# Mutating a nanobody against a DUF2442 protein

The target is the DUF2442 domain-containing protein from Selenomonas ruminantium.

Target sequence: MSELIPSVVQAVSGEDYIVYAYLNDGTIRRKDMAPIVLGALPGSVFAKLADKNIFYNTLTVMNETVAWDINGDRNPRKCIDIDPYSVYEWEIVKDPLENEK

Starting nanobody, numbered sequentially along the chain: QVQLVESGGGLVQPGGSLRLSCAASGFTSIPDLMGWYRQAPGKQRELVARFFSNGYTFYADSVKGRFTISGDNAKNTVYLQMNSLKPEDTAVYYCNALVLDKSVPPRLYGYWGQGTQVTVSS

Predicted structure:
């Protein structure tokens, strides 16, 4: 039985391999993708995201979740995306705007 | 040099309307989001609304149905239409923007305006 979960409405890169996901319930989730993208086995689709130009420039929302449109065609079957249930379990954080000095 | 300039604040009676504007200048890329926070005297600053670069919006529960955020990416401007205003909406309203600077190393910057006073009083 699947549970209804909030959808991702925006994905924003932080420094290095940090991703912030803004969900439609108003929460903001944070993940450090470095272990996944830098530790990816050869042939894994995540290995391509170790290239920071690809990581930053293709990050988007597709399939109502965090995704990378690595082909630039917005084809939902060809993107790299994160299971929405995984994103829902990411650490809830304050809005990065509130991290002012 | 990046600047956010709010306008449209003022004094209004309960039930009235105001439209806030926030003009952004000096950005070299479109912000990932812009929005509004507010702070009443003696209270913590609170989120009012978010306008994401892809057009999605989010509202705090206290303003849903009364406030509408909109944006014009061509003008780097965000608007807050405030209807059915209540004394509880009295606060300084701050525009903000979140921008990823993709230089090396990339840095995420938050920018804030100076605020515009909204007073709802009979």
């Amino acid at each position: 039985m699947s549970e209804l979960i909030p959808s991702v409405v925006q994905a924003v890169s932080g420094e290095d391999y940090i991703v912030y996901a803004y969900l439609n319930d108003g929460t903001i989730r944070r993940k450090d993708m470095a272990p996944i993208v830098l530790g990816a086995l050869p042939g894994s689709v995540f290995a391509k995201l170790a290239d920071k130009n690809i990581f930053y420039n293709t990050l988007t929302v597709m399939n109502e979740t965090v995704a990378w449109d690595i082909n630039g065609d917005r084809n939902p079957r060809k993107c790299i995306d994160i299971d929405p249930y995984s994103v829902y379990e990411w650490e809830i954080v304050k809005d990065p705007l509130e991290n002012e000095k | 040099q990046v600047q956010l300039v709010e306008s449209g604040g003022g004094l209004v009676q309960p039930g009235g309307s105001l439209r806030l504007s926030c003009a952004a200048s000096g950005f070299t890329s479109i912000p990932d989001l812009m929005g509004w926070y507010r702070q009443a005297p003696g209270k913590q600053r609170e989120l009012v609304a978010r306008f994401f670069s892809n057009g999605y919006t989010f509202y705090a529960d206290s303003v849903k149905g009364r406030f509408t955020i909109s944006g014009d990416n061509a003008k780097n401007t965000v608007y807050l239409q405030m209807n059915s205003l209540k004394p509880e909406d009295t606060a300084v309203y701050y525009c903000n923007a979140l921008v990823l600077d993709k230089s090396v190393p990339p840095r995420l910057y938050g920018y804030w305006g100076q605020g515009t006073q909204v007073t709802v009083s009979s």

Every structure and binding outcome here is computed, and none is measured.

## L100Q

L100Q, in the binder's CDR3, comes out ahead of the starting design in the prediction and becomes the template for further mutations. The leucine rests against target S13, whereas glutamine hydrogen-bonds to that residue's backbone and touches target V12. Binder L98 and V104 also pick up target Y22 and Y56, respectively. An amide probably suits this spot because it can pair with the strand's polar backbone, which a leucine side chain cannot.

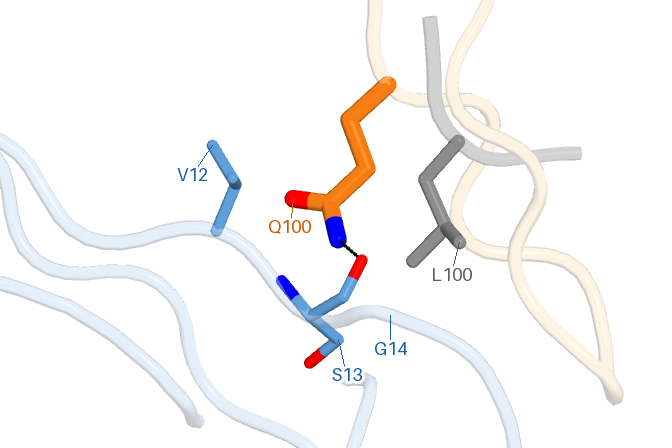
L100Q beside target V12, S13 and G14, with the old side chain in gray, the new one in orange and target residues in blue. These views use one predicted model apiece and draw its polar contacts as dashes; the discussion ignores those that don't recur across predictions.

## R50S+P106I

Pairing R50S in CDR2 with P106I in CDR3 puts the candidate far behind in the prediction. In the template, R50 lies against target Y22 and I28, hydrogen-bonds to the G26 backbone and forms a salt bridge with D95, while binder P106 touches target S13 and Y56. The candidate has no reliably modelled position on the target. Serine seems too short to do the arginine's work, but neither mutation is tested alone.

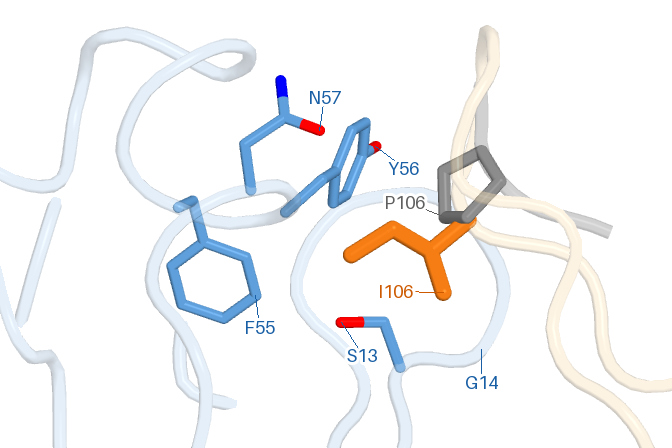
P106I, laid onto the template's pose, near target S13, G14 and Y56.

## F58T

With F58T in CDR2, the design falls far behind the template in the prediction. The phenylalanine covers D25 and G26 in a target loop, and the threonine version yields no trustworthy complex. A broad, flat ring probably fits against this glycine-containing loop in a way that a small, branched side chain cannot.

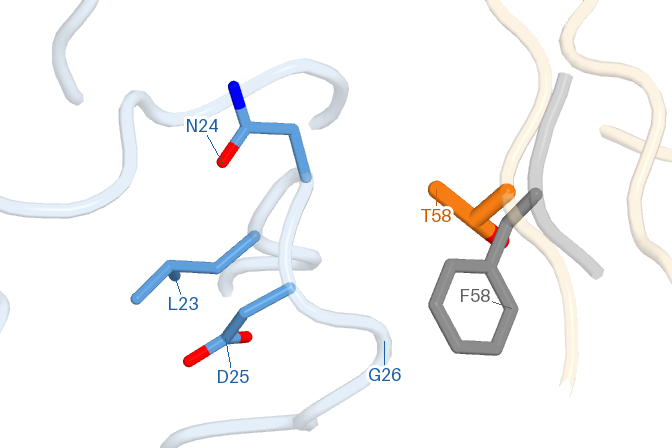
F58T next to target N24, D25 and G26.

## S103G

The CDR3 mutation S103G comes out about level in the prediction, so the template keeps its serine. Both residues only graze target Y56, which suggests this side chain contributes little. Binder R50 loses its contact with target I28 at no evident cost.

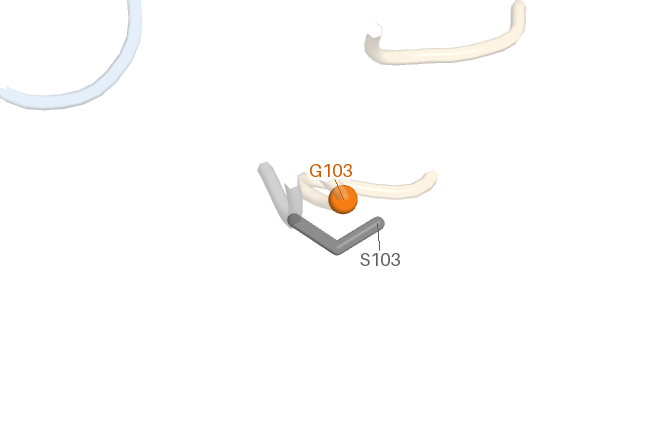
S103G, with no target residue close enough to be drawn.

## L33W

L33W, in CDR1, lands far behind in the prediction. The leucine sits against target Y22, and with tryptophan there the binder cannot be placed with confidence. The likeliest reading is that the double ring needs more room than this site offers.

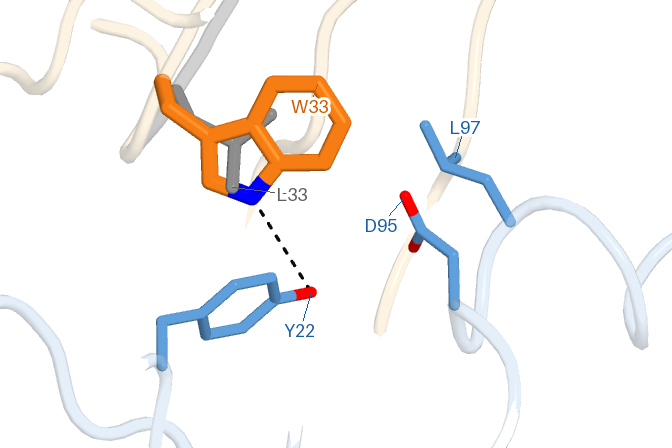
L33W among target Y22, D95 and L97.

## P106W

The prediction puts P106W ahead, and this CDR3 mutation joins L100Q in the template. Proline touches target S13 and Y56, while tryptophan keeps only Y56, on a target helix. Binder V104 loses that tyrosine, but binder R107 gains packing and a salt bridge with target E15. A large aromatic face may be a better partner for the tyrosine, though the shifts around it could also contribute.

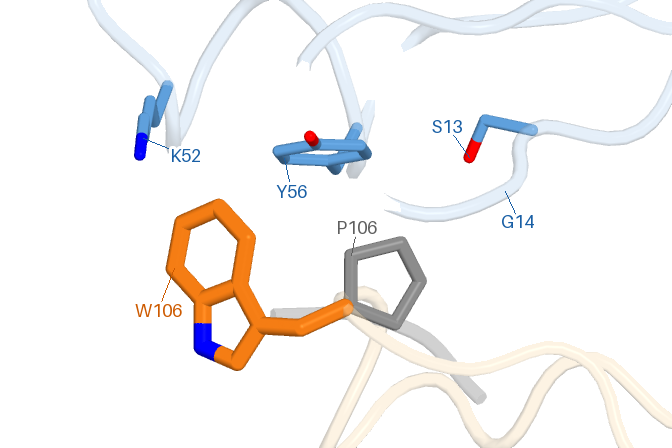
P106W with target S13, G14, K52 and Y56.

## Y56G

Y56G changes the binder's own Y56, in CDR2, and comes out behind in the prediction. The tyrosine reaches target V9 and N24, whereas glycine hardly meets V9. New contacts from binder W106 to target E15 and from binder L108 to target S13 apparently do not make up for the missing ring.

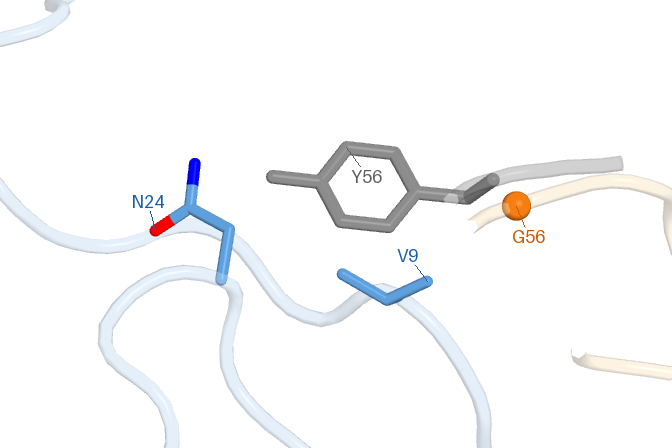
Binder Y56G opposite target V9 and N24.

## L33F+W106E

Together, L33F and W106E leave the candidate far behind in the prediction. The template's L33 meets target Y22 and its W106 meets target Y56, but no dependable arrangement emerges for their replacements. Extra bulk at 33 could be responsible, as could trading an aromatic face for a negative charge near target E15.

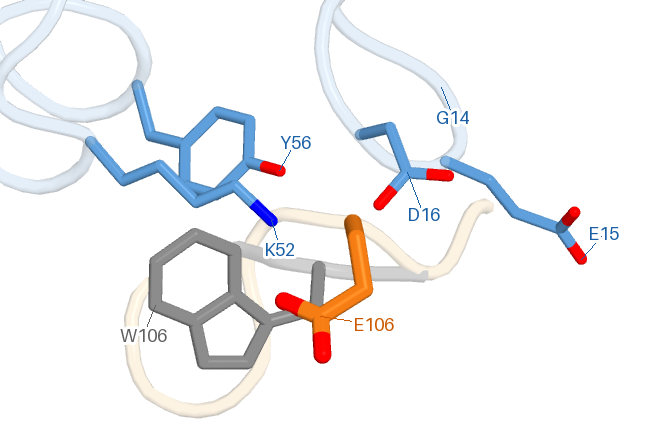
W106E near target E15, D16, K52 and Y56.

## N54Y

The candidate carrying N54Y in CDR2 finishes behind the template in the prediction. Asparagine hydrogen-bonds to the backbone of target V9. Tyrosine instead leans on target Q10 and V61 and hydrogen-bonds to T60. Meanwhile, binder D32 loses its backbone hydrogen bond to target Q10, and binder R50 and F58 let go of target I28 and N24, respectively. The larger residue seems to win its new contacts by unsettling more useful ones.

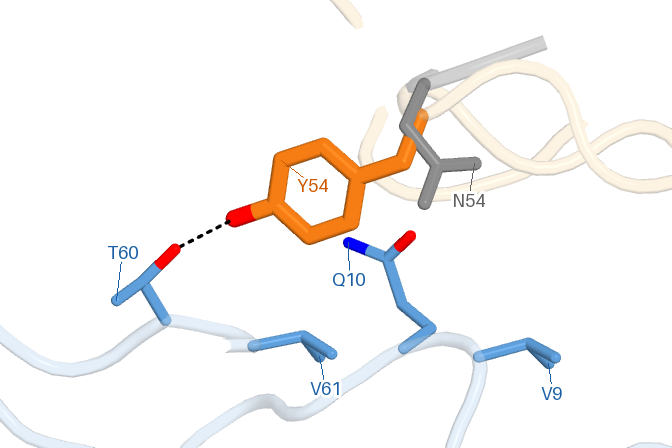
N54Y with target V9, Q10, T60 and V61.

## F58R+R107E

F58R+R107E comes out far behind in the prediction. In the template, F58 spans target N24, D25 and G26, and binder R107 forms a salt bridge with target E15. The candidate's modelled complex is too uncertain to read. Losing the ring would fit the F58T result, and a glutamate facing E15 may be repelled, but the effects cannot be separated.

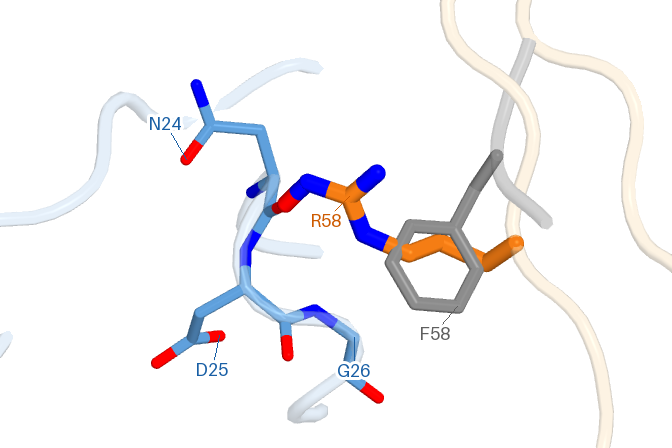
F58R beside target N24, D25 and G26.

## F52M+Y56G

Combining F52M and Y56G in CDR2 sends the design far behind in the prediction. Binder F52 normally covers target V9, Q10 and Y22, with binder Y56 alongside on target V9 and N24. Without these rings, no convincing complex is found. Y56G alone costs less, so the methionine probably adds to the damage.

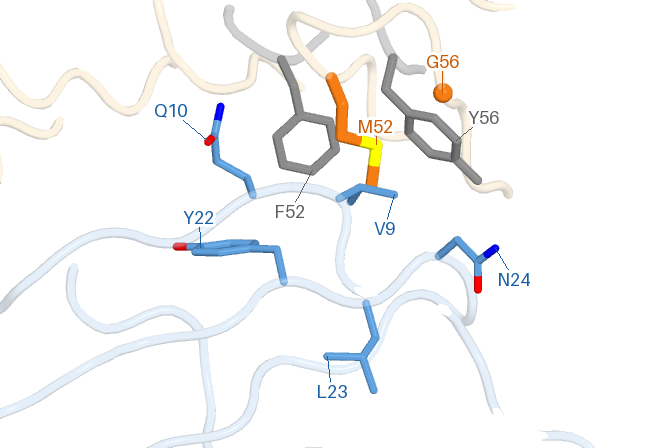
F52M and Y56G facing target V9, Q10, Y22 and N24.

## L33F

On its own, L33F ends up far behind in the prediction. Phenylalanine keeps the leucine's contact with target Y22 and adds L97, while binder R50 and R107 lose their packing against target I28 and E15, respectively. These modest changes do not readily explain so large a drop, although the L33W result also points to limited space. This mutation could be enough to account for the L33F+W106E outcome, leaving the effect of W106E unknown.

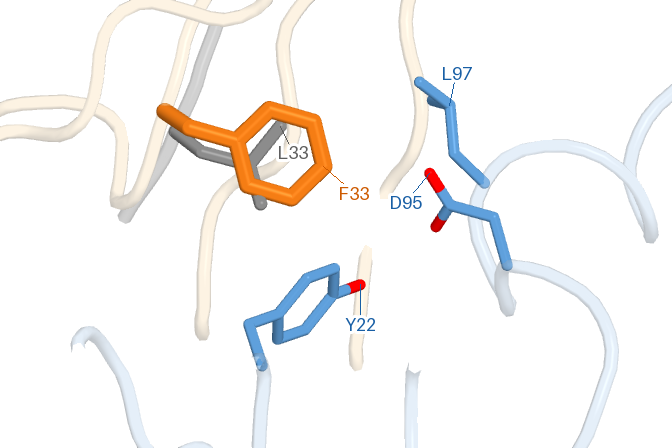
L33F among target Y22, D95 and L97.

## F52A

The prediction places F52A far behind the template. Alanine retains target Q10 but gives up the ring's contacts with V9 and Y22. Binder L33 gains target Q10, yet binder Y37 parts from target E98 and binder Y56 from target N24. The ring appears both to cover a hydrophobic patch and to help seat the rest of the binder.

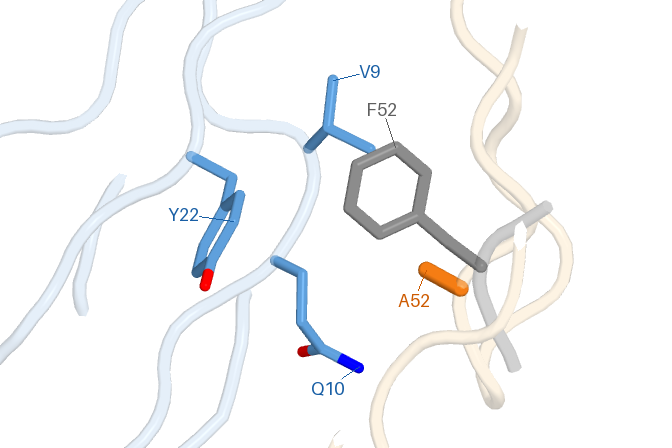
F52A opposite target V9, Q10 and Y22.

## R107Y

R107Y, in CDR3, roughly ties with the template in the prediction and is not carried forward. Arginine lies against target E15 and forms a salt bridge with it, while tyrosine only brushes it. The bridge therefore looks dispensable, and its loss alone is unlikely to explain F58R+R107E.

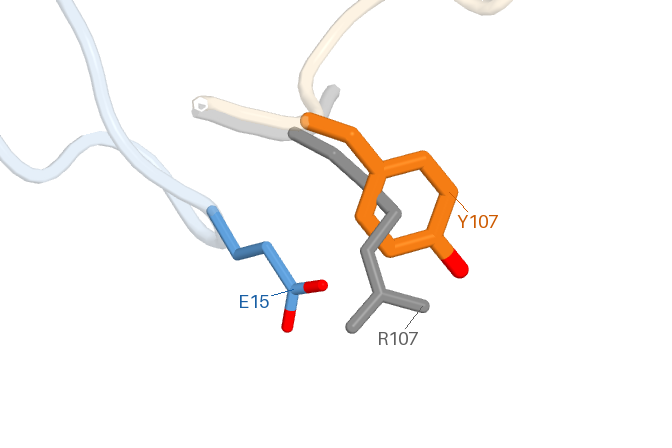
R107Y next to target E15.

## D32P+G110A

D32P in CDR1 and G110A in CDR3 together come out ahead in the prediction, and both enter the template. Proline preserves the aspartate's backbone hydrogen bond to target Q10 and its contact with V12, and adds packing against Q10. Alanine's methyl group settles on target L97, which glycine scarcely reaches.

Elsewhere, binder L33 gains target L97, binder W106 gains target E15, and the binder's P105 backbone hydrogen-bonds to target S13. In exchange, binder Y37, F58 and L98 lose target D95, N24 and Y22, respectively. A stiffer CDR1 and closer packing around target L97 are both plausible benefits, but neither mutation can be credited separately.

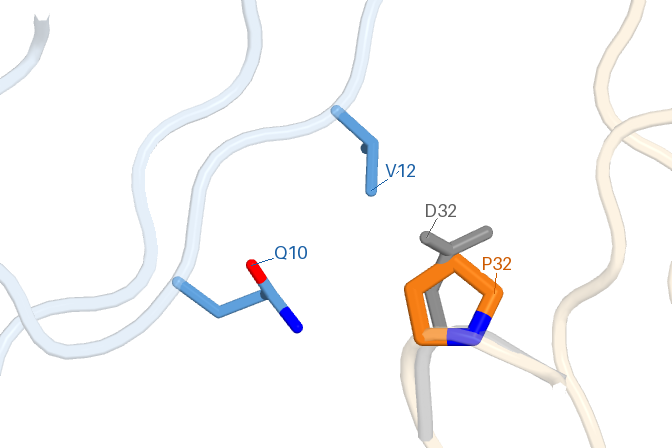
D32P beside target Q10 and V12.

## F52L+Y111M

With F52L in CDR2 and Y111M in CDR3, the candidate drops far behind in the prediction, and the template stands. Binder F52 covers target V9, Q10 and Y22, whereas binder Y111 only skims target L97. The mutated binder has no reliable placement. The F52A result makes the lost ring at 52 the stronger suspect, though Y111M is never tested alone.

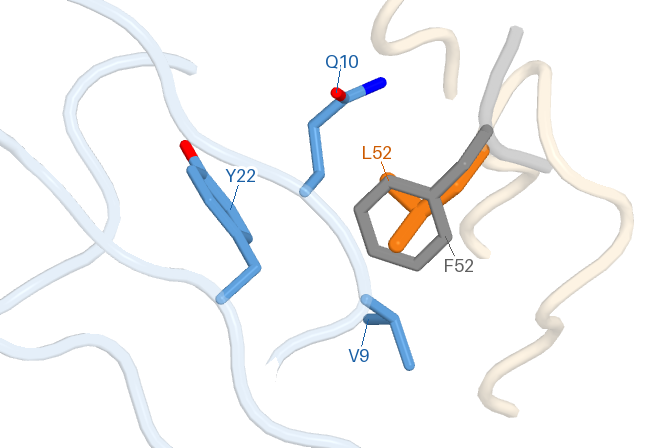
F52L facing target V9, Q10 and Y22.

## The resulting design

The best design overall is D32P+L100Q+P106W+G110A. It comes out far ahead of the starting nanobody in the prediction, with a confidently modelled interface.

Final sequence: QVQLVESGGGLVQPGGSLRLSCAASGFTSIPPLMGWYRQAPGKQRELVARFFSNGYTFYADSVKGRFTISGDNAKNTVYLQMNSLKPEDTAVYYCNALVQDKSVPWRLYAYWGQGTQVTVSS

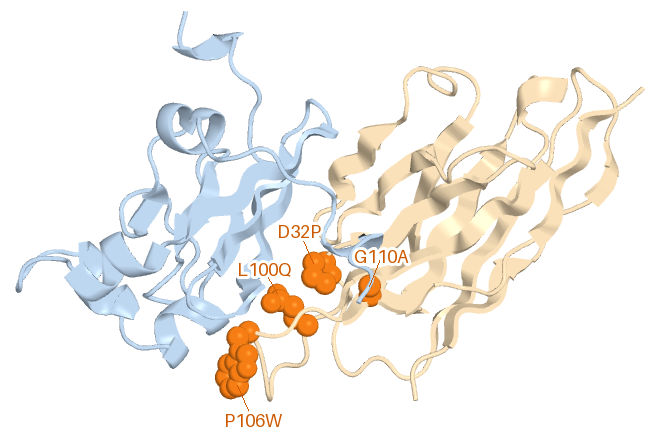
The whole final complex, with the target in pale blue, the binder in pale orange and the side chains that differ from the start as orange spheres.

## What this target wants from a binder

The predictions favor an aromatic CDR2: binder F52 over target V9, Q10 and Y22, binder Y56 on target V9 and N24, and binder F58 against target D25 and G26. They also favor a compact polar residue at binder 54, where asparagine bonds to the target's V9 backbone, and leucine over larger rings at binder 33. Binder R50, which reaches target Y22, G26, I28 and D95, looks worth keeping, although it is only changed as part of a pair.

In CDR3, the predictions favor a hydrogen-bonding glutamine at 100 facing target S13, and tryptophan at 106 against target Y56. The binder's P32 and A110 are favored as a pair, adding small nonpolar surfaces against target Q10 and L97. Binder L108 and framework residues Y37, R45 and W112 also contact the target's P96 to E100 stretch, but their preferences are untested.

The changes to avoid, on these predictions, are removing the CDR2 rings and putting bulky aromatics at binder 33 or 54, even when they make new contacts. Binder positions 103 and 107 look more forgiving, accepting glycine and tyrosine, respectively, with little change in predicted binding.